# An antibody Fv against glutaredoxin

The target was a fungal glutaredoxin: MSEETKKAIHEAVTSAPVVLFMKGTPEAPACGFSRATIQILGQQGVDPAKFAAYNVLEDPDLRTGIKEYSDWPTIPQLYVSSEFVGGCDIIMSMAQSGELAEVLEKANALVPEEEEPAKGESAKEEPTKEEKA

The starting Fv was: VH: EVQLVESGGGLVQPGGSLRLSCAASGFTFSLFWMSWVRQAPGKGLEWVANIDNLWGDTYYLDSLKGRFTISRDNAKNSLYLQMNSLRAEDTAVYYCARIGGDLGDALDPWGQGTLVTVSS VL: DIQMTQSPSSLSASVGDRVTITCRASQGIYDELAWYQQKPGKAPKLLLYATSYLHSGVPSRFSGSGSGTDFTLTISSLQPEDFATYYCQQWDGNRVTFGQGTKVEIK

Predicted structure:
Amino acid sequence: MSEETKKAIHEAVTSAPVVLFMKGTPEAPACGFSRATIQILGQQGVDPAKFAAYNVLEDPDLRTGIKEYSDWPTIPQLYVSSEFVGGCDIIMSMAQSGELAEVLEKANALVPEEEEPAKGESAKEEPTKEEKA
Amino acid sequence: EVQLVESGGGLVQPGGSLRLSCAASGFTFSLFWMSWVRQAPGKGLEWVANIDNLWGDTYYLDSLKGRFTISRDNAKNSLYLQMNSLRAEDTAVYYCARIGGDLGDALDPWGQGTLVTVSS
Amino acid sequence: DIQMTQSPSSLSASVGDRVTITCRASQGIYDELAWYQQKPGKAPKLLLYATSYLHSGVPSRFSGSGSGTDFTLTISSLQPEDFATYYCQQWDGNRVTFGQGTKVEIK
């Protein structure tokens, strides 16, 4: 991979708190695994202002280079806080375990909540007294 | 150990119905797309159907659409293929397989297959 | 649908030979091709994925190359256990297509 391509990839990886290299775009994913990854990120509440997506189908140097950059041979690839997290199967597993939410929260990448849960708190949009039993 | 075990094959008359099952173990079934692939005696591999894990979207070989239905039960770690209006050309070994997104859309592992014979 | 065409349909070779099998897609599939080995009476076994990546446990004499529409599986030194039928495969995110297969026979 050329030094120019490596620099461009590094800039892309650092361009936002959450960066996805995918087939197609978030509005028109070109494969089921890219579609699943976008939907998982949406369900987790990723802030659109904190998210950037790169369509590898439009850029052969990027497609080849990102696999070398991460040492991961498949697309999609998720980066959070400029660190490679995984491909589609890993992201699905992390979403089910709750680990993905923790990683995204530490990156300050989630849509802010406008209401607080009840208790030492003034609830605004949701449960009170919590929420609970 | 990751395993897929098909069952439900057998001899059936033309126009009949049969339901195949695939029992999965050794991995988190609900995280993966699943596939059915068949192979007629002495012939090559022919894809039958896929089902995704999140939305339950299904995809079929065009010639089988309307006759075959793929489904899954994540609570039972099981994949199914309902085959209706069976014809002699449906005679094949039917394999289930797991699709790994991180394996470049490859099928791994495969079950050992179950034979369906459609004959009068 | 994307059609996959393998060549040759069969070949005869001796132990130690270099064997080359080709697969052509009817439209571009980038590097998203898998290769399978199948022995009589057995399920197919994944050899390579993403064109050139060896699956776990696959010997290094197997290699893959290509991009776009033209792909090659190479066995650098054929062994007795390599006599089998080989299939290429693509998945466009919806539908799966296999090549028609290539039977490798011992001379």

Numbering is sequential along each chain, and binder residues carry the prefix VH or VL. Experimental measurements played no part; all structures and binding effects were computational predictions.

The target site combined helices bearing F33, R35, Q39 and C88–Q96 with a loop containing W72, P73 and T74, and a basic patch of K23, R63 and K67. Initially, CDR-H1 and CDR-H2 lay against the helices, CDR-H3 reached target D89, and CDR-L1 faced the basic patch. Each variant was compared with the reference, the best design up to that point.

## VH L54V, W55Q and G104N

This variant was predicted to leave the Fv less able to bind. In CDR-H2, VH L54 had rested on target A36 and I40, while VH W55 lay against R35 and hydrogen-bonded to Q39. VH G104, in CDR-H3, had grazed target T74. No reliable pose emerged, so lost packing and crowding remained only possible explanations.

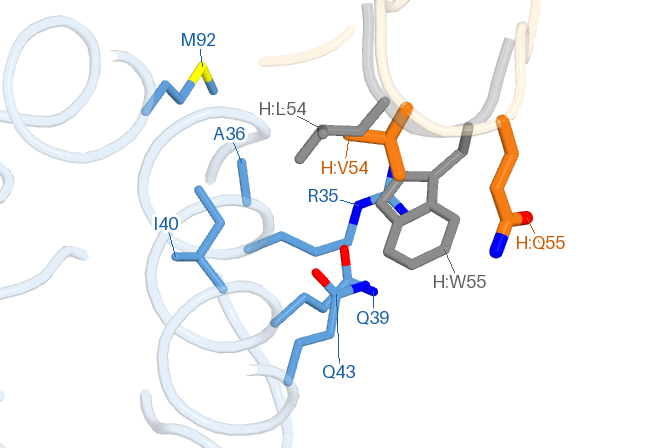
VH L54V and W55Q, laid onto the earlier pose near target R35, A36, Q39 and I40, with old side chains gray, new ones orange and target residues blue. The close-ups each come from a single predicted structure, whose polar contacts are dashed; the text follows the consensus of the predictions, so the two can differ.

## VH W55E, G104H and D105L

Against the reference, these mutations were at a large disadvantage in predicted binding. They removed the tryptophan beside target R35 and Q39, added a ring near T74 and replaced the aspartate lying on target F33. The variant could not be placed dependably, leaving the cause unresolved.

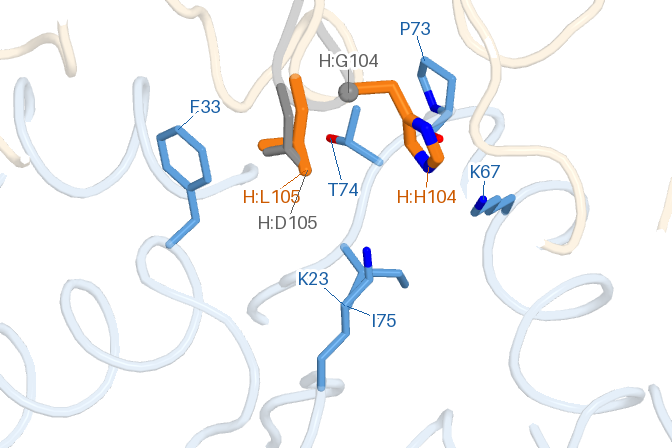
VH G104H and D105L near target F33, P73 and T74.

## VH D57R and D105G

When introduced together, these mutations improved predicted binding, and the variant became the reference. VH D57 in CDR-H2 had formed a salt bridge with target R35; arginine instead lay against it despite their like charges. VH G105 kept little contact with target F33. The VH D52 salt bridge and VH I99 packing also disappeared.

In exchange, VH F32 met target D89, and backbone hydrogen bonds joined VH D102 to target T74 and VL G93 to target G32. Glycine may have let CDR-H3 settle differently, although neither mutation was tested alone.

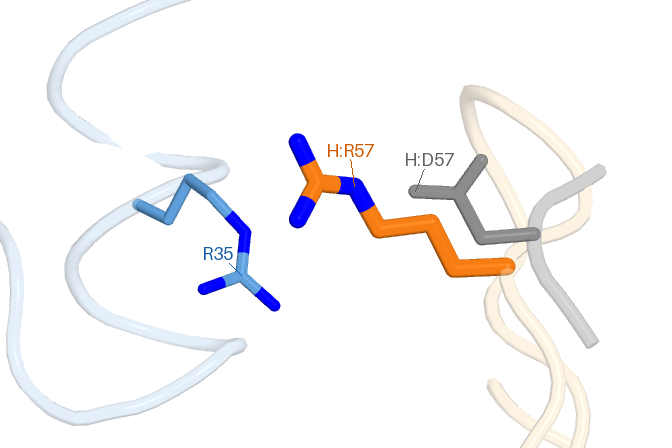
VH D57R beside target R35.

## VH T28Y and G100A, with VL Y49E

In this Fv, the combination sharply reduced predicted binding. VH T28 in CDR-H1 had brushed target Q96, and VH G100 in CDR-H3 had skimmed target F33 and D89. The framework residue VL Y49 had covered target P73, a nonpolar ring better suited to tyrosine than to glutamate. Without a credible pose, no single mutation could be blamed.

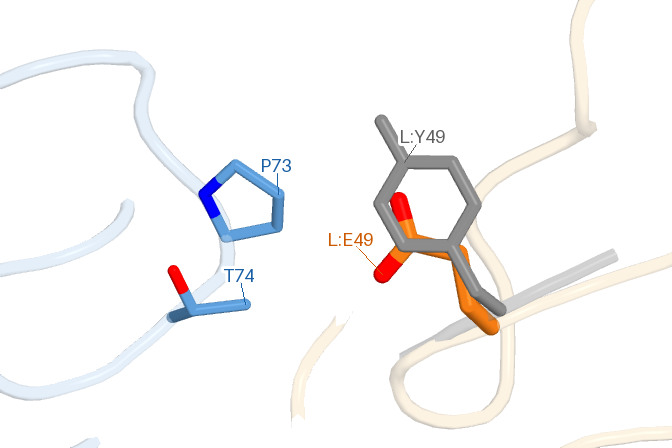
VL Y49E near target P73 and T74.

## VH D102Y and VL Y53P

The variant was expected to bind far worse. In CDR-H3, VH D102 had hydrogen-bonded to the backbone of target C88, D89 and I90, at the start of a helix, where exposed amides welcome a carboxylate. Tyrosine lay against target W72 and P73 but lost those bonds, keeping only the ones made by its own backbone. In CDR-L2, proline gave up most of the contact between VL Y53 and target P73. Either loss could have contributed.

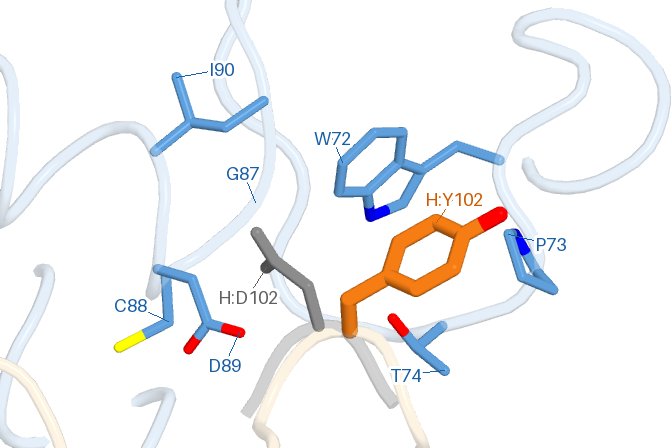
VH D102Y among target W72, P73, C88, D89 and I90.

## VH Y59I, G101N and D102Y

These mutations were predicted to leave the Fv much less able to bind. VH Y59 in CDR-H2 had only grazed target R35, whereas VH G101 and D102 had both hydrogen-bonded to target D89. No trustworthy pose was found; disruption of the CDR-H3 tip was a plausible cause.

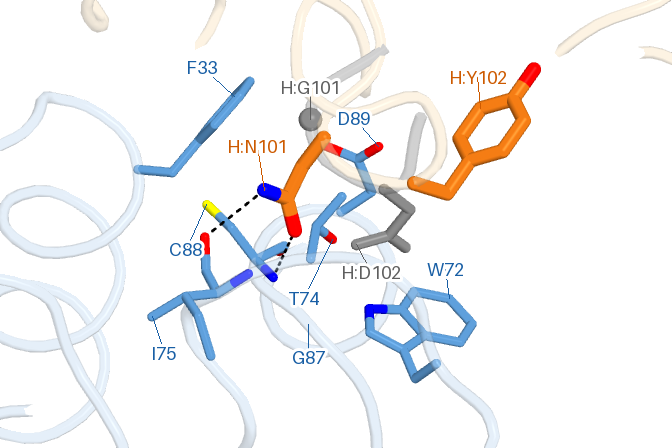
VH D102Y and G101N near target W72, T74, C88 and D89.

## VH R57E and D102W

Compared on predicted binding, the reference held the advantage over this pair. Although glutamate offered a charge complementary to target R35, it made no lasting contact where arginine had packed. Tryptophan still touched target W72 but lost the aspartate's bonds to the helix backbone, suggesting that aromatic surface was a poor substitute for them.

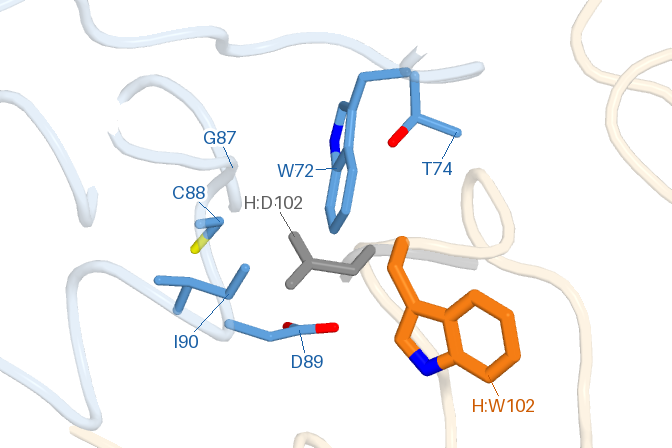
VH D102W among target W72, G87, C88, D89 and I90.

## VH G101K and G104H

Introducing this pair severely impaired predicted binding. VH G101 had bonded through its backbone to target D89, and VH G104 had lain just within reach of target F33 and T74. Lysine might have paired with D89, but no convincing pose resulted. The loop may have needed glycine's small size or backbone freedom.

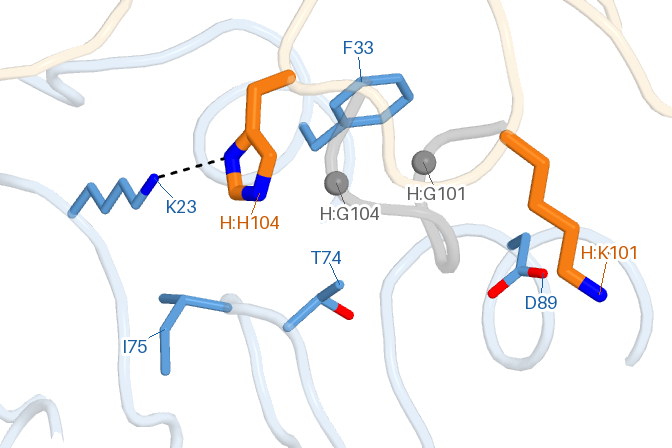
VH G101K and G104H near target F33, T74 and D89.

## VH W33F

This single CDR-H1 mutation boosted predicted binding and was carried forward. Tryptophan had lain on target G32 and F33. Phenylalanine kept both and added A36, while VH I99 regained its contact with target F33. The smaller ring apparently fitted this nonpolar surface more closely.

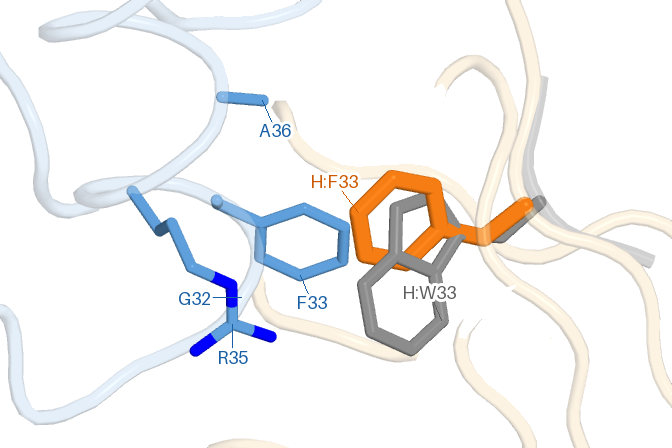
VH W33F against target G32, F33 and A36.

## VH F33L and Y59S

The variant was computed to bind much worse. Leucine retained target G32 and F33 but no longer reached A36. Serine lost the hydrogen bond that VH Y59 had by then formed with target R35, and VH L54 replaced VH W55 against target Q39. Both smaller side chains probably fell short, though their effects were not separated.

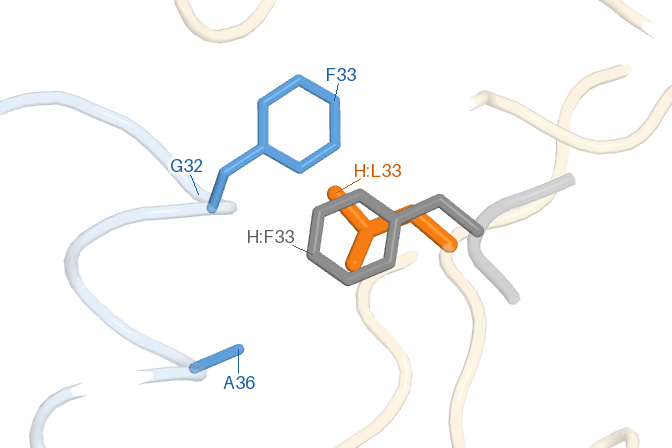
VH F33L against target G32, F33 and A36.

## VH D102Y

Alone, this mutation was predicted to leave the Fv far less able to bind. Tyrosine touched target W72 and D89, but the bonds to the C88–I90 backbone and to T74 vanished, as did packing by VH F32, VH I99 and VL A50. New links from VH G101 to target T74 and VL D31 to target R63 evidently did not compensate. The aspartate's fit to the helix end seemed to outweigh its proximity to the like-charged D89.

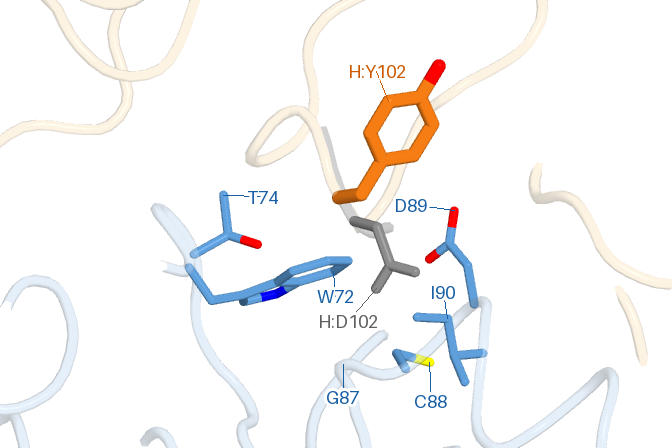
VH D102Y among target W72, T74, C88, D89 and I90.

## VH L31N, with VL Y30D and E32D

Against the reference, this variant had the advantage in predicted binding and replaced it. In CDR-H1, leucine had touched target M92, S93 and Q96; asparagine kept M92 and hydrogen-bonded to Q96. In CDR-L1, VL Y30 had simply rested on target R63, whereas aspartate added salt bridges to R63 and K23. The shorter VL D32 kept K23 but released R63. Better charge pairing was a likely contributor, though the mutations shared the credit.

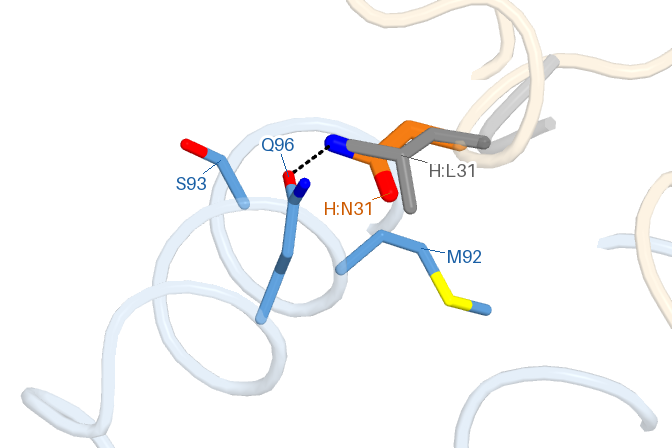
VH L31N beside target M92, S93 and Q96.

## VH G104V

When introduced alone, this mutation greatly impaired predicted binding. Valine pressed against target T74, which glycine had only skimmed, but the VH D102 backbone bond to T74 and the VL D30 salt bridge to target K23 were lost. The branched side chain probably displaced its neighbours, consistent with the poorer results of variants carrying asparagine or histidine here.

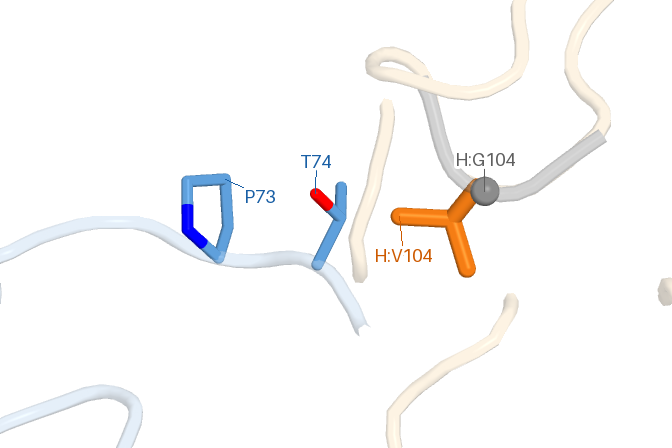
VH G104V near target P73 and T74.

## VH D52E and W55D

This CDR-H2 pair boosted predicted binding and entered the reference. VH D52 had lost steady contact with the target, and the longer glutamate restored the salt bridge to R35. Aspartate hydrogen-bonded to target Q39, where tryptophan had been packing, and VH L54 gained contacts with A36, Q39 and I40. Removing the bulky ring may have let the loop approach the helix, although the earlier variants with glutamine or glutamate here had fared worse.

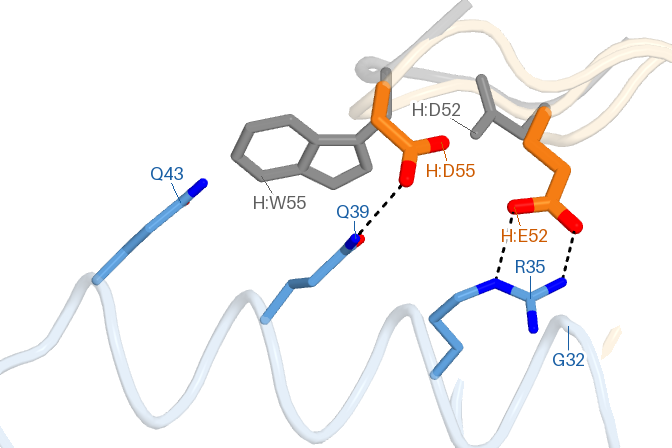
VH W55D and D52E near target R35 and Q39.

## VL Y53R, W91N and R95Y

The variant was expected to bind about as well as the reference, which was retained. Arginine kept the contact with target P73 and added a salt bridge to D71. In CDR-L3, asparagine surrendered most of tryptophan's contact with target F33, and VL N94 lost its hydrogen bond to target R35. Neither residue at VL 95 engaged the target steadily. Gains and losses may have cancelled.

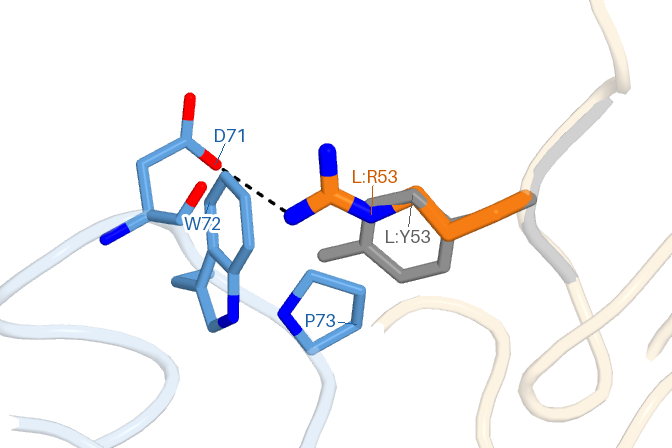
VL Y53R beside target D71, W72 and P73.

## The resulting Fv

The best design carried VH L31N, W33F, D52E, W55D, D57R and D105G, with VL Y30D and E32D. It had a confidently modelled interface and was predicted to bind far better than the starting Fv.

Its sequence was: VH: EVQLVESGGGLVQPGGSLRLSCAASGFTFSNFFMSWVRQAPGKGLEWVANIENLDGRTYYLDSLKGRFTISRDNAKNSLYLQMNSLRAEDTAVYYCARIGGDLGGALDPWGQGTLVTVSS VL: DIQMTQSPSSLSASVGDRVTITCRASQGIDDDLAWYQQKPGKAPKLLLYATSYLHSGVPSRFSGSGSGTDFTLTISSLQPEDFATYYCQQWDGNRVTFGQGTKVEIK

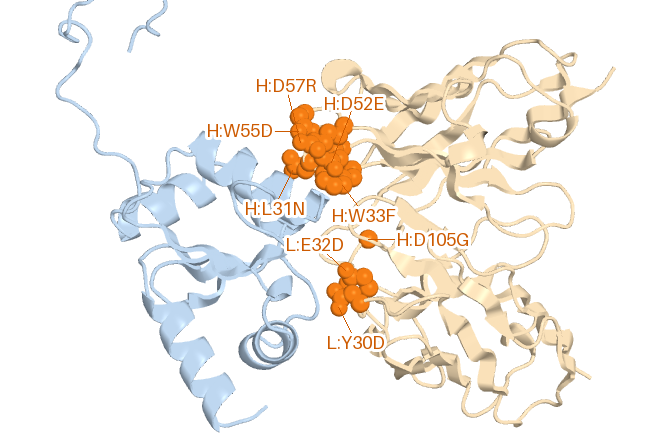
The final complex, with the target pale blue, the binder pale orange and side chains differing from the start as orange spheres.

## What this target wants from a binder

The predictions favored aspartate at VH 102, bonded to the target's C88–I90 backbone, with glycine at VH 104 and probably VH 101. Against the target's G32–I40 surface, they favored phenylalanine at VH 33, supported by VH L54, VH I99 and VL W91. Target P73 was covered by VL A50 and Y53.

On weaker evidence from combined mutations, they favored short acids at VL 30–32 for target K23, R63 and K67, VH E52 and Y59 for R35, and VH D55 for Q39. Charge alone was an unreliable guide, since VH R57 persisted beside target R35.

The changes to avoid were aromatic replacement of VH D102, added bulk at the CDR-H3 glycines, and shrinking VH F33 and Y59 together.